A leucine on a strand of the energy transducer TonB from Shewanella lies at the centre of this site, with both its side chain and its backbone within reach of a binder. The binder is a 126-residue nanobody (VHH).

The target, possibly a single domain of the protein: MSREGWVNVEETVNEQGFVSHVEVLGSKGGKQFETETVKAVSKWRYAPKFVDGKPVSAKTWSKISFTL

The starting design: QVQLQESGGGLVQAGGSLRLSCAASGSIDDILVMGWYRQAPGKEREFVAGIYLSGRTYYADSVKGRFTISRDNAKNTVYLQMNSLKPEDTAVYYCAVSTDGSLGTPYQGVPSTIYWGQGTQVTVSS

Every structure and outcome here is a computed estimate, and none comes from a measurement. Numbering runs sequentially along each chain, without an antibody scheme, and residues are the binder's unless marked as the target's.

At the start, the leucine, target L25, meets L32 of CDR1 and Y52, S54 and R56 of CDR2. R56 also forms salt bridges with target E10 and E23. Nearby, D30 hydrogen-bonds to target W6, L53 lies against target G26, and Y107 of CDR3 rests on target W61. Each candidate is made from, and compared with, the best design so far, the incumbent.

The first candidate is T99I, at a CDR3 threonine that only grazes target K63. The substitution is predicted to be tolerated, with no real change, and the starting design stays. Isoleucine grazes the same lysine, and L32 loses its contact with target L25. Position 99 seems too peripheral for extra hydrophobic surface to matter.

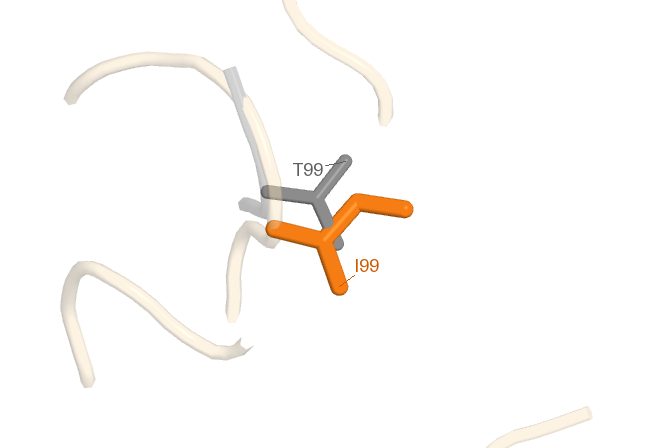
T99I is shown with no target residue near enough to draw; in close-ups the old side chain is gray, the new one orange and target residues blue. These views use one predicted model apiece and draw its polar contacts as dashes; the text follows the consensus of the predictions, so the two can differ.

G101P+Q108E changes a CDR3 glycine with no lasting target contact and a glutamine that brushes target W61. This candidate is expected to be a much stronger binder and becomes the incumbent. P101 sits against target L25 and W61, while E108 has no settled partner. Elsewhere, L32 reaches target G26, D100 meets target W61, and Y107 hydrogen-bonds to target E10. Proline plausibly fills a hydrophobic gap and stiffens the loop, though this pair does not separate the two substitutions.

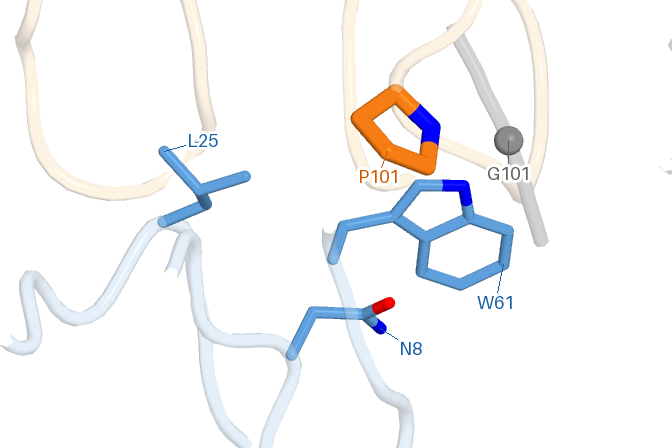
G101P is shown with target N8, L25 and W61.

In L32Y+S54V, the original leucine touches target W6, N8, L25 and G26. The serine lies against target L25 and hydrogen-bonds to its backbone through both main chain and side chain. The pair is predicted to impair binding severely. The nanobody can no longer be placed reliably, so new contacts are unknown. Either the larger tyrosine or the branched valine could crowd the target strand.

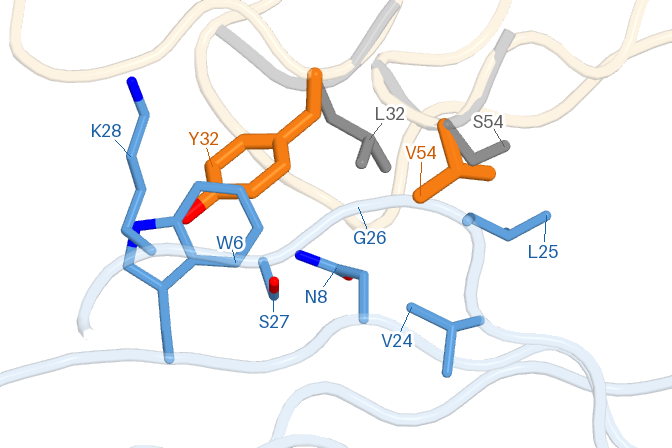
L32Y+S54V is laid onto the earlier design's pose, beside target W6, N8 and V24 through K28.

S54V+R56K alters the same backbone-bonded serine along with the arginine that pairs with target E10 and E23. A far weaker binder is expected, and no trustworthy bound arrangement emerges. Lysine keeps the charge but lacks the broad guanidinium group suited to spanning neighbouring carboxylates. The valine could equally be responsible.

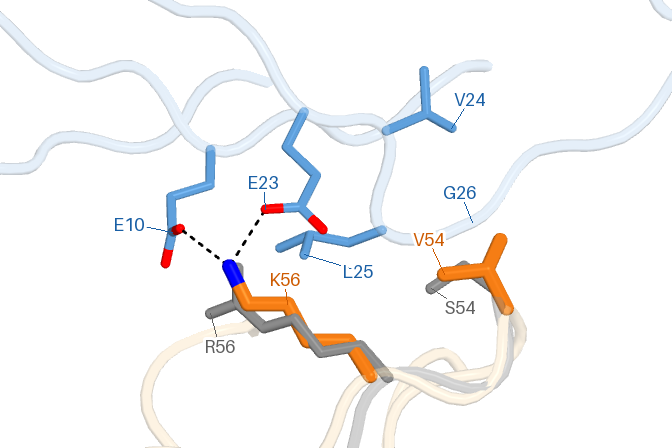
S54V+R56K is shown with target E10, E23, V24, L25 and G26.

Y107S removes a ring that lies along target E10, K59, T60 and W61, from a residue that also hydrogen-bonds to that glutamate. It is predicted to impair binding, and the incumbent stands. Serine holds no lasting contact. L32 also parts from target G26, D100 from target W61 and P101 from target L25, suggesting that the tyrosine helps seat other parts of the interface.

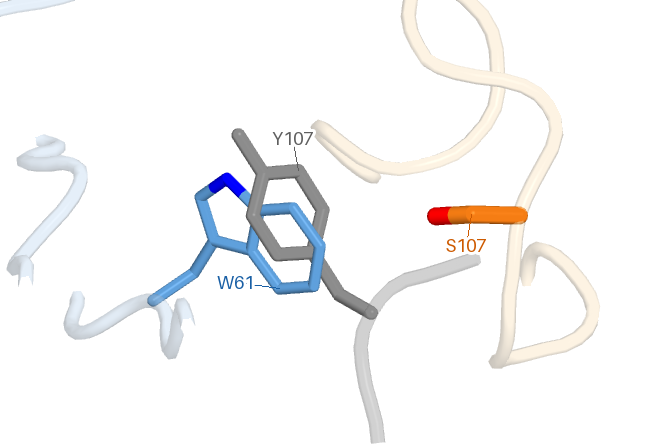
Y107S is shown near target W61, with the old binder laid onto the new pose.

Next is I28T, at a CDR1 isoleucine with no persistent target contact. The substitution is predicted to be advantageous and is carried forward. Threonine does not engage the target either, so the contacts do not explain the gain.

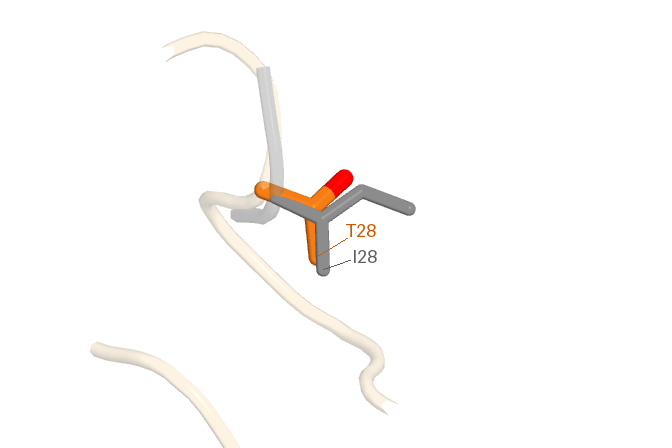
I28T is shown, with no target residue close enough to draw.

D100E+S112G changes an aspartate resting on target W61 and a CDR3 serine with no regular target partner. Together they are predicted to improve binding, and both enter the incumbent. E100 still rests on the tryptophan, and G112 remains unengaged. A longer side chain might fit the indole better, or glycine might ease the loop's conformation, but the contacts do not decide between them.

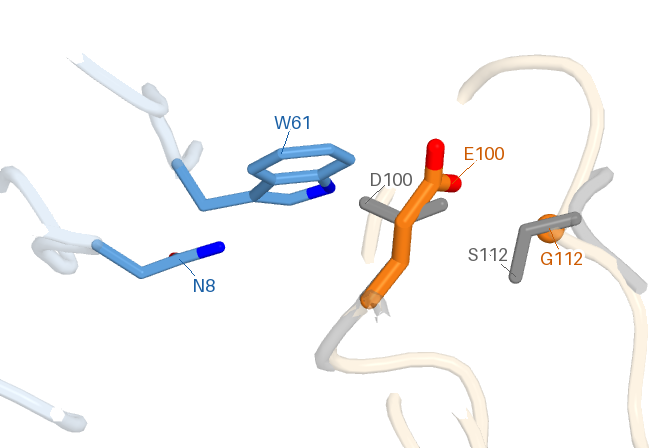
D100E+S112G is shown with target N8 and W61.

P101G returns the proline lying against target L25 and W61 to the starting glycine. The reversion is predicted to be highly damaging, so proline stays. Glycine only skims target N8, L25 and W61. T99 gains a backbone hydrogen bond with target K63 and E108 leans on target K49, while R56 comes near the like charge of target K59. This isolates the proline's importance, which probably comes from its compact nonpolar ring, its restrained backbone or both.

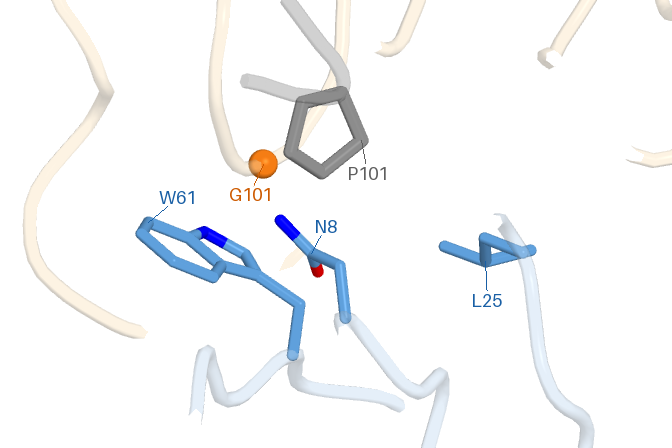
P101G is shown beside target N8, L25 and W61.

Y52W enlarges the CDR2 aromatic residue that touches target L25. The candidate is expected to be a much weaker binder. Tryptophan still reaches the leucine, but E100 loses target W61, P101 loses target L25, and E108 loses a salt bridge that it makes with target K49 in the incumbent. The bigger ring may keep its own contact at the cost of displacing CDR3.

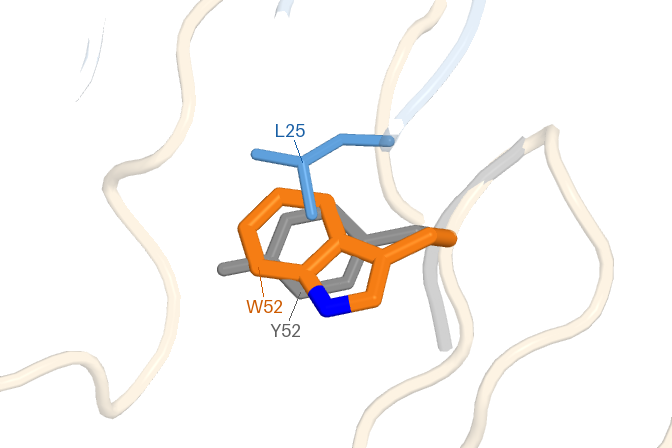
Y52W is shown with target L25.

With P101L, a larger, more flexible hydrophobic residue replaces the proline against target L25 and W61. Binding is predicted to be sharply impaired. Leucine keeps both partners, D30 gains a salt bridge with target K28, and V110 meets target W61. However, L32 comes off target L25, E100 off target W61 and Y107 off target K59. Taken with the glycine result, this suggests that the position needs proline's shape and rigidity, and that hydrophobicity alone is insufficient.

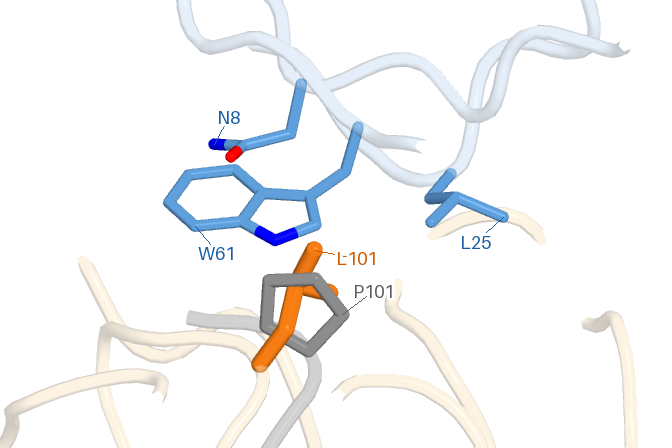
P101L is shown among target N8, L25 and W61.

L32F+E100I changes the leucine that spans target W6, N8, L25 and G26, and the glutamate on target W61. The combination is predicted to be very damaging. No dependable complex is modelled. Phenylalanine may be too bulky for the leucine's place, and isoleucine may disturb CDR3, but their effects are mixed here.

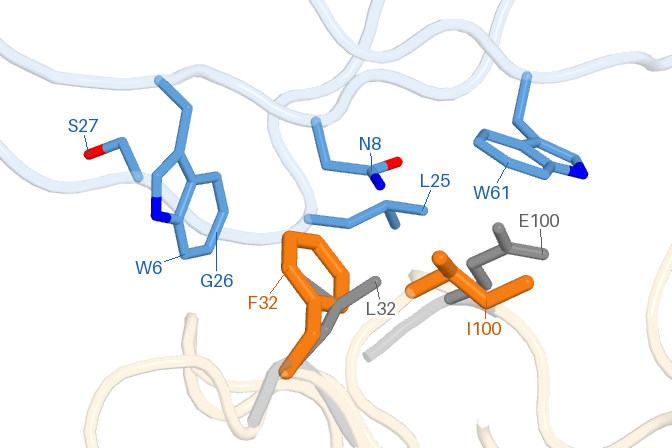
L32F+E100I is laid onto the earlier design's pose, with target W6, N8, L25, G26, S27 and W61.

Y52V+S54M replaces two CDR2 neighbours of target L25, the tyrosine that leans on it and the serine bonded to its backbone. A much weaker binder is expected, and its position on the target is too uncertain to read contacts from. Shrinking one side chain while lengthening the other may spoil the fit around the leucine.

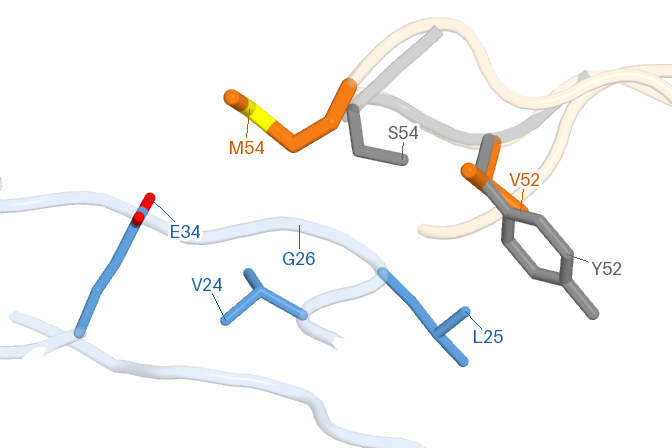
Y52V+S54M is laid onto the earlier design's pose, with target V24, L25, G26 and E34.

Y107K puts a flexible cation where tyrosine hydrogen-bonds to target E10 and covers target K59, T60 and W61. It is predicted to impair binding greatly. Lysine finds no stable partner, even in the glutamate, while E100 loses target W61 and P101 loses target L25. As with serine, the missing ring is the likely problem, and a positive charge near target K59 may add to it.

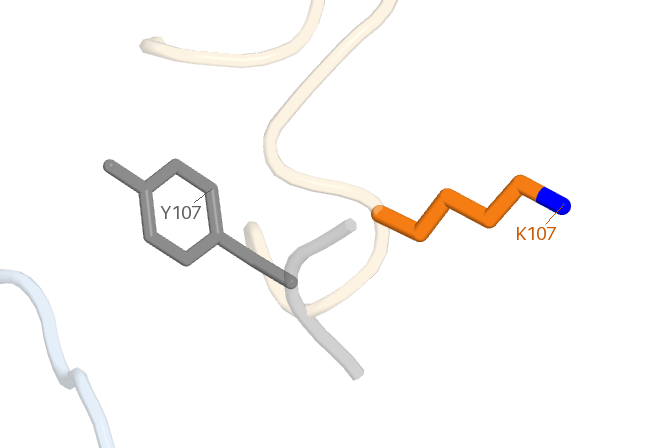
Y107K is shown with the old binder laid onto the new pose and no target residue near enough to draw.

E108D shortens the acidic side chain that forms the salt bridge with target K49. Predicted binding is essentially unchanged, and the incumbent keeps E108. Aspartate makes the same bridge, probably because a flexible lysine on a target loop can accommodate either length.

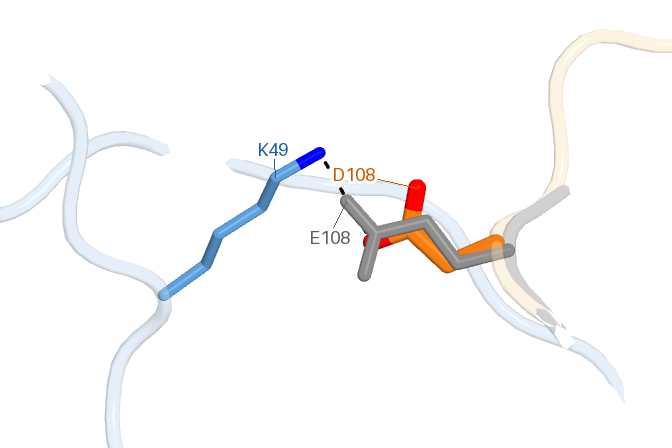
E108D is shown with target K49.

In Y52L+P101N, both original residues touch target L25, and the proline also meets target W61. This candidate is expected to be a far weaker binder. It has no well-defined placement on the target. Losing the proline may be enough, judging by the glycine and leucine variants at 101, so the cost of Y52L remains unknown.

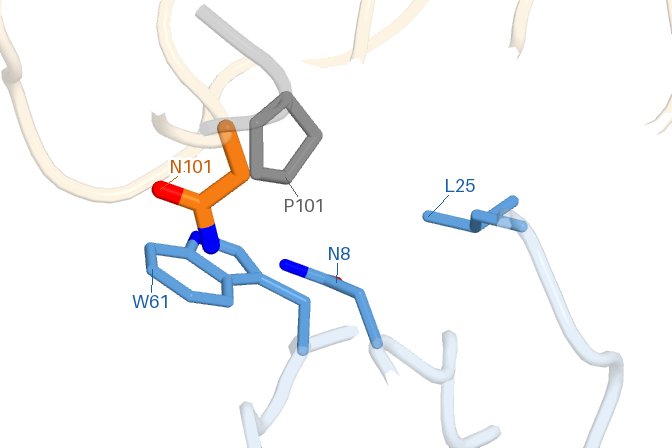
P101N is laid onto the earlier design's pose, near target N8, L25 and W61.

S54A removes the hydroxyl that hydrogen-bonds to the backbone of target L25. The substitution is predicted to be tolerated, about level with the incumbent, which retains serine. Alanine preserves the main-chain hydrogen bond and still nestles against the leucine, while R56 comes close to the positive target K59. The hydroxyl appears dispensable when the residue stays small and the backbone pairing survives.

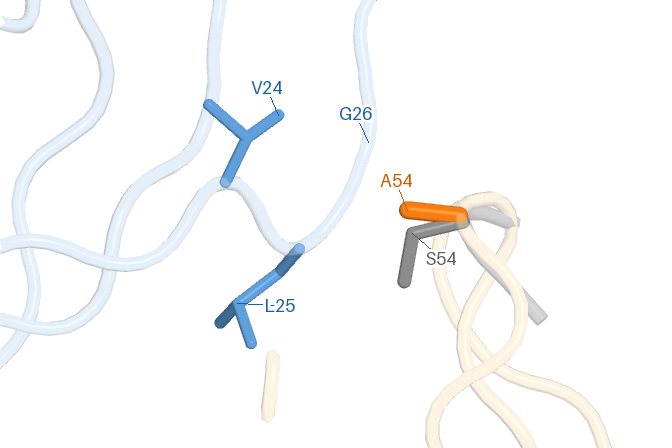
S54A is shown with target V24, L25 and G26.

Y52F+S54I takes the hydroxyl off the tyrosine beside target L25 and puts a branched side chain on the residue paired with that leucine's backbone. The pair is predicted to be severely damaging, and the binding mode is left unresolved. Since phenylalanine is a conservative change, crowding by isoleucine is the more natural suspect, although neither is tested alone.

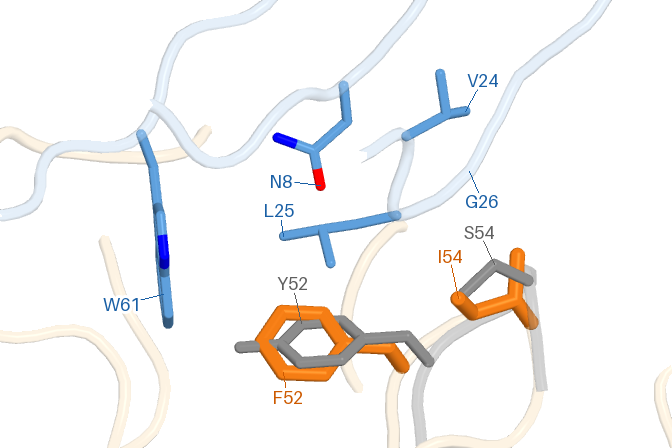
Y52F+S54I is shown with target N8, V24, L25, G26 and W61.

L32F now comes by itself, at the leucine touching target W6, N8, L25 and G26. It is predicted to impair binding heavily, with no credible docked arrangement. A rigid aromatic ring probably does not fit this space, which is consistent with the candidate carrying L32Y. This substitution could also account for the L32F+E100I result without any contribution from E100I.

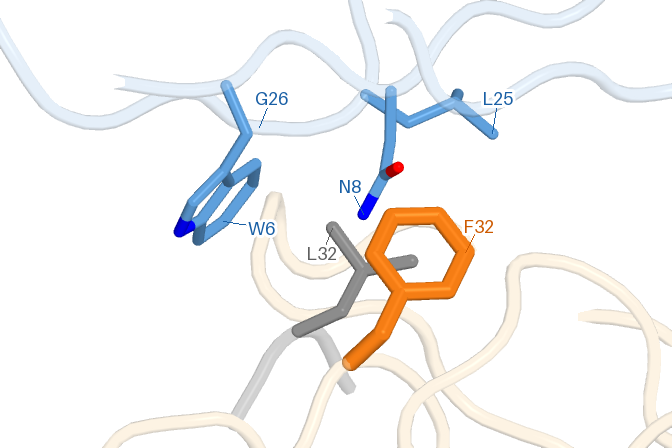
L32F is shown with target W6, N8, L25 and G26.

R56I+E100I replaces the arginine bridging target E10 and E23 and the glutamate lying on target W61. A much weaker binder is expected, and the incumbent stands. The modelled complex is too uncertain to assign contacts. Isoleucine cannot balance the target's acidic pair, which is a plausible cause, but E100I may contribute too.

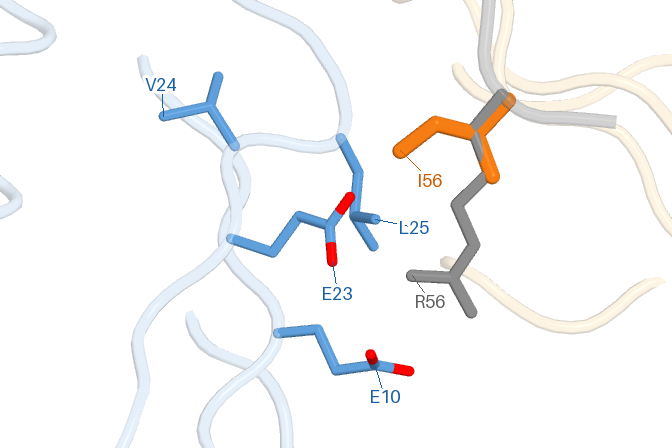
R56I is shown with target E10, E23, V24 and L25.

The best design overall carries I28T+D100E+G101P+Q108E+S112G. Its interface is modelled with confidence, and it is expected to be a much stronger binder than the start.

The final sequence: QVQLQESGGGLVQAGGSLRLSCAASGSTDDILVMGWYRQAPGKEREFVAGIYLSGRTYYADSVKGRFTISRDNAKNTVYLQMNSLKPEDTAVYYCAVSTEPSLGTPYEGVPGTIYWGQGTQVTVSS

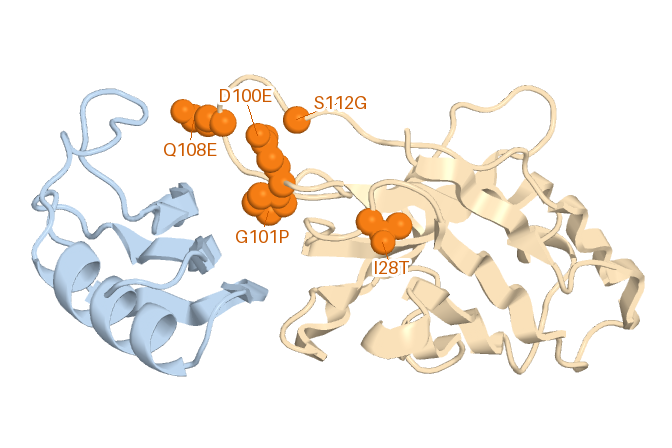
The whole final complex is shown with the target pale blue, the binder pale orange and the side chains that differ from the start as orange spheres.

The predictions favor a binder that fits closely around target L25 and W61. The clearest preferences are proline at 101, touching both; leucine at 32, across target W6, N8, L25 and G26; tyrosine at 52, against target L25; and tyrosine at 107, hydrogen-bonded to target E10 and lying along target K59 to W61. Single substitutions argue against glycine or leucine at 101, phenylalanine at 32, tryptophan at 52, and serine or lysine at 107.

Along the target strand, the favored design pairs the backbones of L53 and S54 with target L25. A small residue, serine or alanine, suits 54. Larger ones look risky, although they appear only in combinations, and the same caution applies to the case for keeping R56 opposite target E10 and E23. At the rim, either acidic residue at 108 serves target K49, E100 rests on target W61, and D30, never varied, hydrogen-bonds to target W6. Threonine at 28 and the E100 and G112 pair are favored for reasons the contacts do not reveal. Above all, the predictions discourage extra bulk around target L25, where a larger side chain can keep its own contacts while others across the interface are lost.